Mutating a minibinder against a DUF5666 protein

A loop tryptophan is the most distinctive residue of this site on a DUF5666 domain-containing protein from Alphaproteobacteria. The structures here are predictions, and each effect reflects a computed rating of the interface, not a measurement.

Target sequence: MENTMNNVQFTRRAAIGAASAALLASTTAFAHHGWAWTEDETYQLTGAIEDIYLGNPHARLKIKAADGVWDVDLAPPARTLRAGFDESAAKVGDAVTATGNRSRDHGQRVMKAVTIEVNGKRYDVYPDRVRPS

Starting 73-residue binder: QNLLAMLEGMSPYEQIMAMREMAREQEENDRENMRQLRPMFRKALRSGDKRRAARILRMMMDAMAFMARMAAQ

Backbone model:
Amino acid sequence: MENTMNNVQFTRRAAIGAASAALLASTTAFAHHGWAWTEDETYQLTGAIEDIYLGNPHARLKIKAADGVWDVDLAPPARTLRAGFDESAAKVGDAVTATGNRSRDHGQRVMKAVTIEVNGKRYDVYPDRVRPS
Amino acid sequence: QNLLAMLEGMSPYEQIMAMREMAREQEENDRENMRQLRPMFRKALRSGDKRRAARILRMMMDAMAFMARMAAQ
């Protein structure tokens, strides 16, 4: 195998491409990965559902609110389903309230939901994080 | 997107180790997700709720495919 100038240039380009792909894949995994990217203050978002995704690695809603469209992360399928939030819980267009924690980067409309309220029902996606009222 | 901000200021070695730790946590979460789905599937079958059982089976199959893809990386 030739491993002189061509190998060095190919390895550098492959390393840059691999690093970029790993960062993109890690960004997706990080959005699934917990709460470190969110601020601690409780945030409540009200709007209309624009999209519902209930698959892996985690469920997600797109919610059209007054300030724009938000990406609202729920939990992996088992936890989301255990909370009762399945295909029958909501439809695109439904009025919804998500309570949880928004991104520390307020330039992004992204939050992680602790509770979803829609169609007169409350779904505690992370019951251990529901604050007493 | 915001992962770049988290990794900023890390050496290449530190970035690799952080990504490996995130991958380990993701793998554990995927195993837990599957472990929880199986009894939910059996419960739906016992109750005769065929539509719920079919939805859970689809979630299990999708999760297995996702985990198999991640294991091949």

Each trial mutates the best design so far, called the parent. Mutated residues always belong to the binder. The first parent has no reliably modelled binding position.

1. N33W, Q36Y and M40D rank lower than the parent. They put two aromatic rings and an acid into helix 2, but neither version docks convincingly, so no contacts explain the difference.

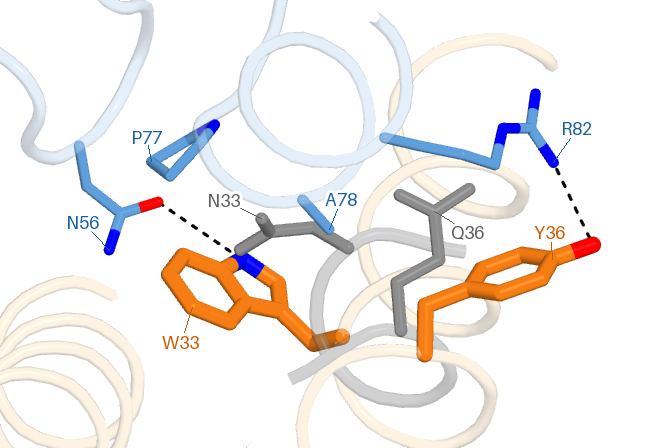
N33W and Q36Y near target N56, P77, A78 and R82, with old side chains gray, new ones orange and target residues blue. Here and below, any dashes link polar atoms that lie close in one sampled model; the text goes by what most predictions agree on, which may be fewer bonds.

2. M59L with F66Y is predicted to be beneficial, and both carry forward. A credible complex appears, with helix 3 against the target's loops. L59 packs against target P77 and makes a backbone hydrogen bond to target N56, while Y66 rests on target P57. Proline rings suit such nonpolar partners, though neither mutation is tested alone.

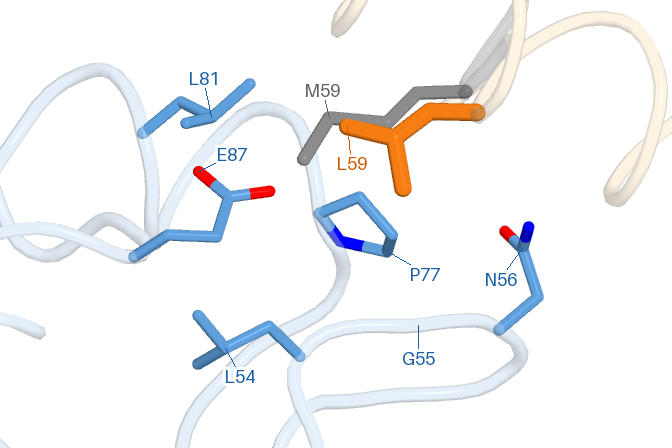
M59L beside target N56, P77 and L81.

3. M10K, P12L and A63F score below the parent, and the docking becomes uncertain. M10 and P12 have no stable target contacts in the parent, while A63 grazes target N56. A phenyl ring may crowd that spot, although the other mutations could also be responsible.

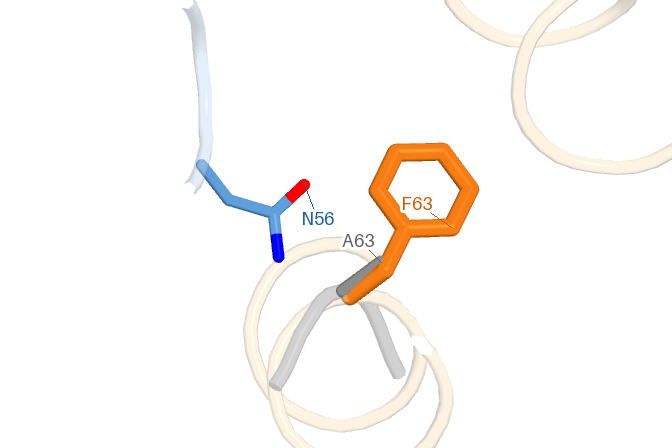
A63F beside target N56.

4. Q1S, N2P and M19R rank higher and are kept. The binder shifts, and P2, at the start of helix 1, packs against target W37 and V110, where asparagine made only glancing contacts. Proline suits both a helix start and an aromatic neighbor, a plausible source of the gain. Position 1 trades target A31 for a light touch on target Q108, and position 19 leaves target S26.

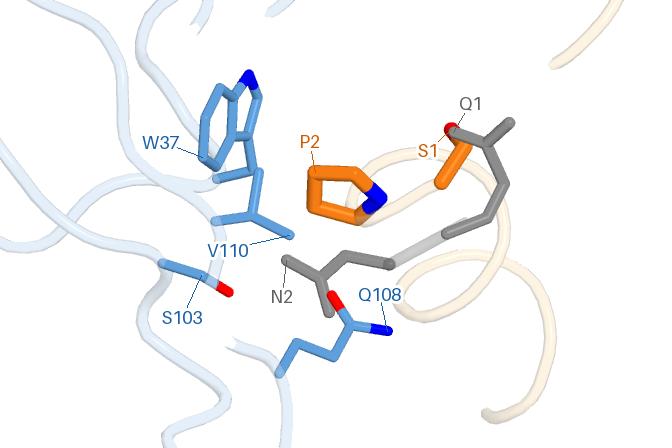
N2P and Q1S near target W37, Q108 and V110.

5. L3N, Q26L and R52G are predicted to be deleterious. As the binder moves, position 3 leaves target W37 for Q108, and P2 loses target V110. Position 26 no longer brushes target P57, and glycine removes helix 3's salt bridge to target D86. The lost aromatic packing and charge pair are both reasonable suspects.

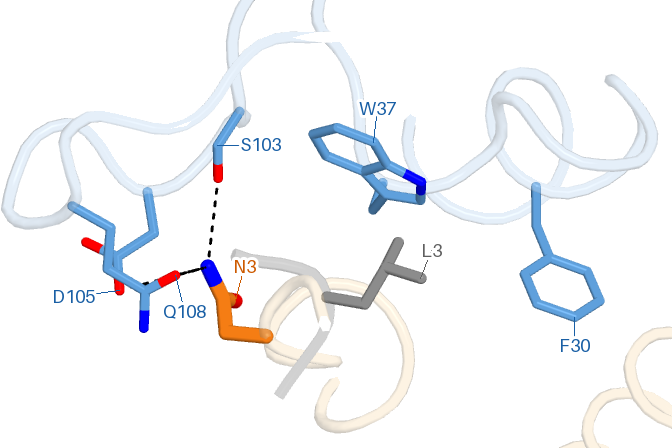
L3N near target F30, W37 and Q108.

6. L3V with A5S is superior by the score and gives the next parent. Where alanine only brushed target D105 and Q108, S5 hydrogen-bonds to both, and the repositioned S1 adds a backbone bond to that glutamine. V3 touches target W37 less than leucine did, so the polar bonds seem the likelier benefit.

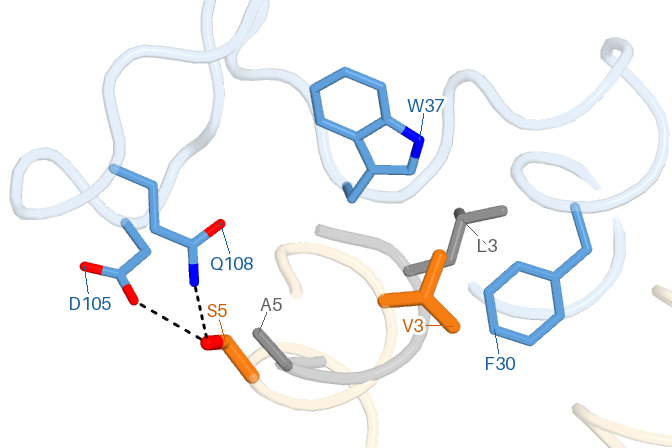
L3V and A5S near target W37, D105 and Q108.

7. P2E, L37A and D62G rank far lower, leaving no dependable complex. In the parent, P2 packs against target W37, Q108 and V110, L37 against target A78, and D62 hydrogen-bonds to target N56. All three helices are altered at the interface, so blame cannot be assigned.

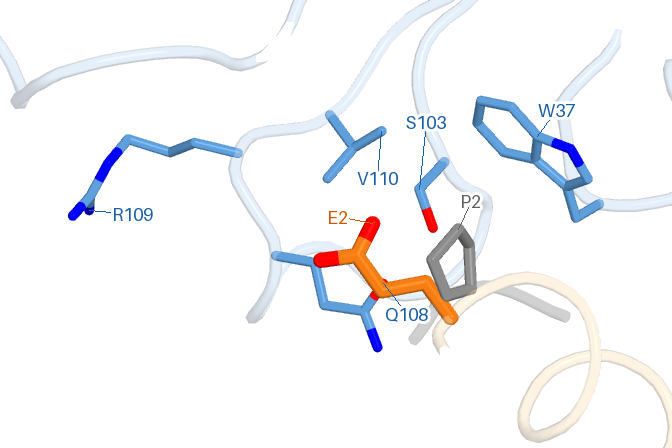
P2E near target W37, Q108 and V110.

8. Q36E, R58Q and D62S score above the parent and are retained. Q36 packed against target A78, whereas E36 forms a salt bridge with target R82. In the shifted complex, binder E32 also pairs with target R79, while binder A23 and Q26 reach target F30 and H33. S62 preserves the bond to target N56, and position 58 stays out of contact. Matching acids to the arginines probably helps.

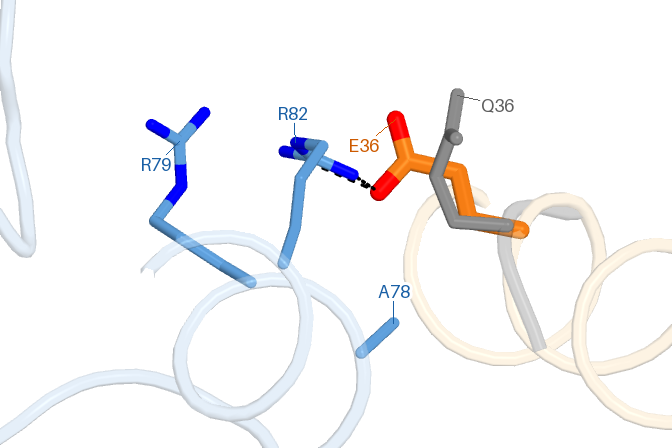
Q36E near target A78, R79 and R82.

9. M40E with I56L is inferior by the score. M40 lies against target A78, L81 and R82, but glutamate holds none of these contacts. Either side chain at binder position 56 just skims target L81. Despite the nearby arginine, position 40 appears to need nonpolar packing more than another acid.

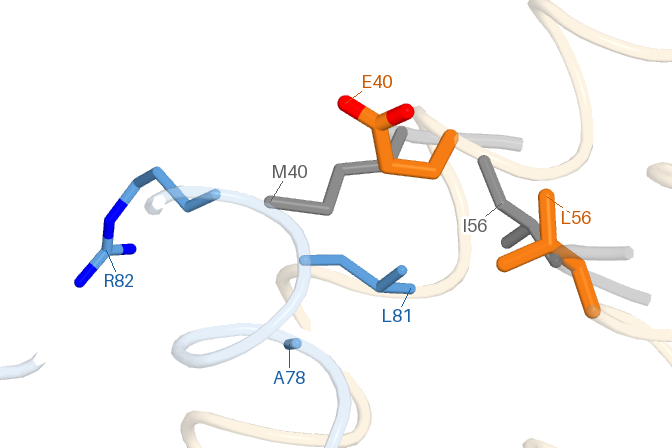
M40E and I56L near target A78, L81 and R82.

10. L4A, E21Q and K50M are predicted to be neutral, so the parent stays. Alanine gives up L4's packing against target T27, and the binder's A23 and M70 lose target F30 and A29. Positions 21 and 50 remain out of contact. The lost packing seems dispensable.

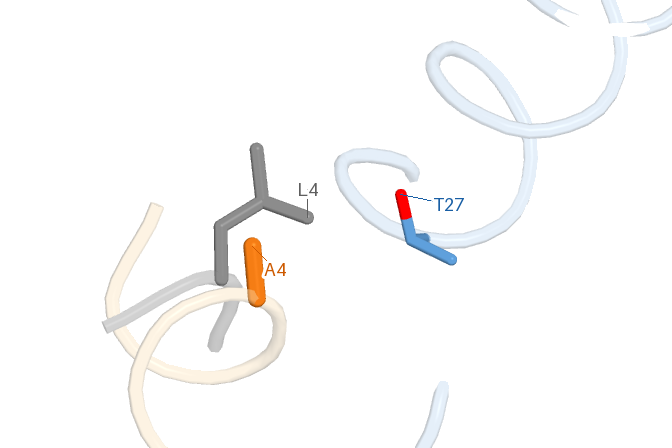
L4A beside target T27.

11. P2F and R55Y rank lower. F2 reaches target V110 instead of W37 and Q108, and the displaced binder loses contacts at S1, V3 and S5. Y55 packs against target L81 and E87, but forfeits arginine's salt bridge to E87 and its bond to the target L54 backbone. The rings apparently cannot repay those losses.

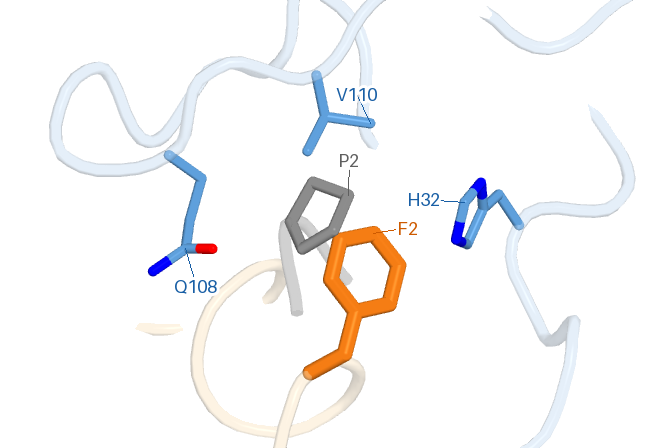
P2F near target H32, Q108 and V110.

12. A18V, Q26R and S62G score level with the parent and are not adopted. Position 26 loses target A29 and H33, G62 cannot make serine's bond to target N56, and V18 grazes target A36 and R104. The binder shifts, loosening at S1 and P2 while its E21, M22 and N29 gain packing on target A36, W37 and P76, respectively. These changes may cancel out.

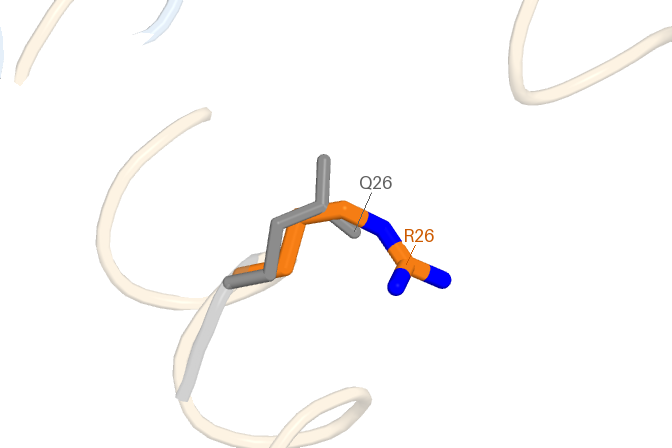
Q26R, with no target residue close enough to be drawn.

13. S5Q, R52Y and A63E are predicted to be strongly deleterious, and no reliable docking remains. They replace the serine bonded to target D105 and Q108, remove the charge paired with target D86, and put a larger, acidic side chain beside target N56. Any of these could contribute.

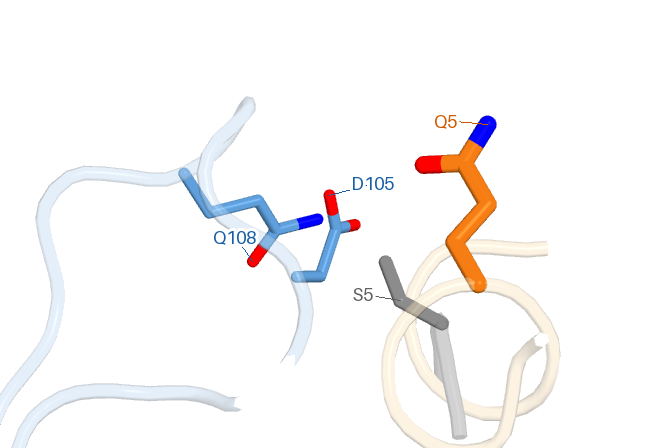
S5Q beside target D105 and Q108.

14. E21Q with S62G ranks alongside the parent, which stands. Position 21 again makes no stable contact. Both S62 and N33 of the binder lose their hydrogen bonds to target N56, suggesting that those bonds add little here.

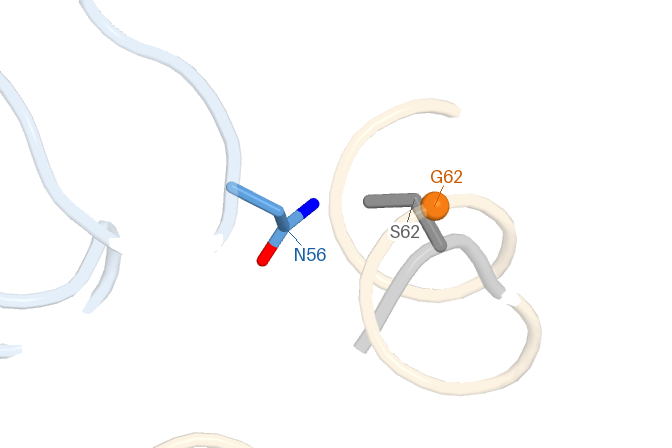
S62G beside target N56.

15. Y13G and S62G leave the score about the same and are set aside. Y13 has no lasting target contact to lose. The same two bonds to target N56 disappear, along with binder M70's packing on target A29, again at no evident cost.

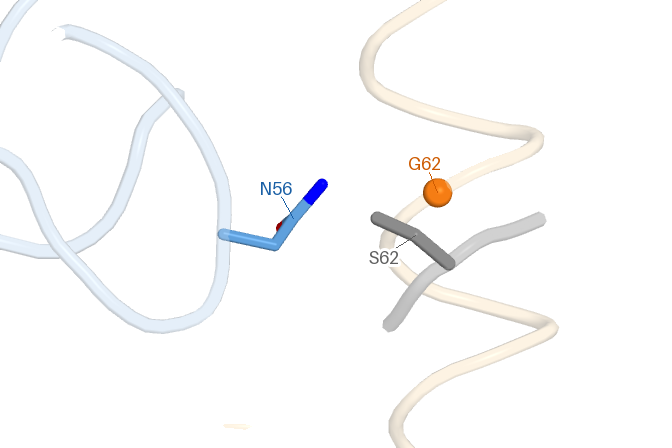
S62G next to target N56.

16. R19K with A23V is predicted to be neutral and is not kept. In the current parent, R19 hydrogen-bonds to target T27 and packs against target F30, while lysine lies against target L24 instead. V23 keeps alanine's contact with target F30, and binder Y66 gains a bond to the target A29 backbone. This region seems to accept conservative swaps.

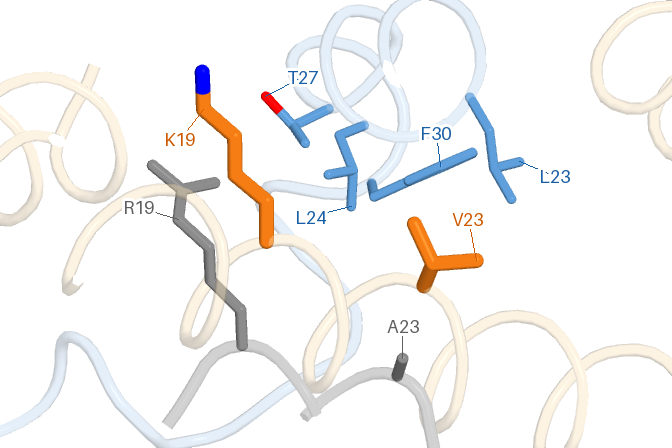
R19K and A23V near target L24, T27 and F30.

17. P2M, L37K and L59Y score far below the parent, with no trustworthy placement of the binder. Both parent leucines pack against target P77, and L37 also covers target A78. A charge and a bulky phenol probably fit that compact nonpolar patch poorly, though losing P2 from target W37 may matter too.

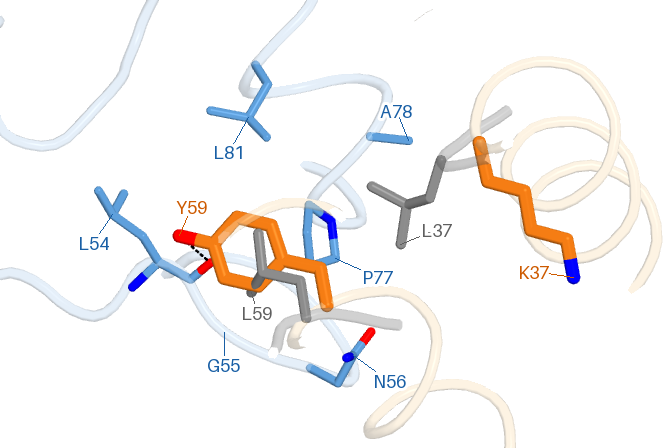
L59Y and L37K near target N56, P77 and A78.

18. A63G, Y66F and R69K rank about equal to the parent and are not carried forward. F66 packs against target P57 as tyrosine does, G63 still grazes target N56, and position 69 stays out of contact. A shift breaks the bridge from binder E32 to target R79. The tyrosine hydroxyl looks optional, hinting that M59L mattered more in trial 2.

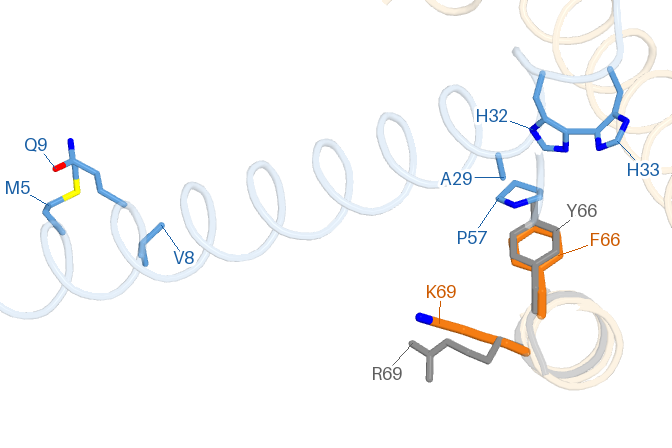
Y66F and R69K near target A29, H33 and P57.

The best design comes from trial 8 and combines Q1S, N2P, L3V, A5S, M19R, Q36E, R58Q, M59L, D62S and F66Y. It ranks far higher than the start and has a confidently predicted interface.

Final sequence: SPVLSMLEGMSPYEQIMARREMAREQEENDRENMRELRPMFRKALRSGDKRRAARILQLMMSAMAYMARMAAQ

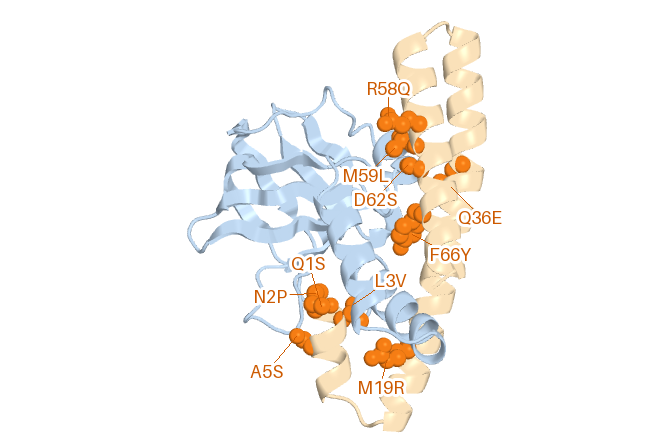
The final complex, with the target pale blue, the binder pale orange and side chains that differ from the start as orange spheres.

Although the mutations come in groups, the predictions favor a consistent pattern. At the center, they favor aliphatic side chains at binder positions 37, 40 and 59, covering target P77, A78 and L81, with an aromatic ring at 66 on target P57. Charged partners flank this patch: binder E36 for target R82, and binder R52 and R55 for target D86 and E87. On helix 1, they favor proline at 2 and a nonpolar residue at 3 against target W37, plus serine at 5 for target D105 and Q108.

Binder positions 4, 19, 23 and 62 look more forgiving. The changes to avoid, each seen in lower-ranked combinations, are adding charge at 37 or 40, putting a large side chain at 63, and replacing P2, S5, L59 or the arginines at 52 and 55.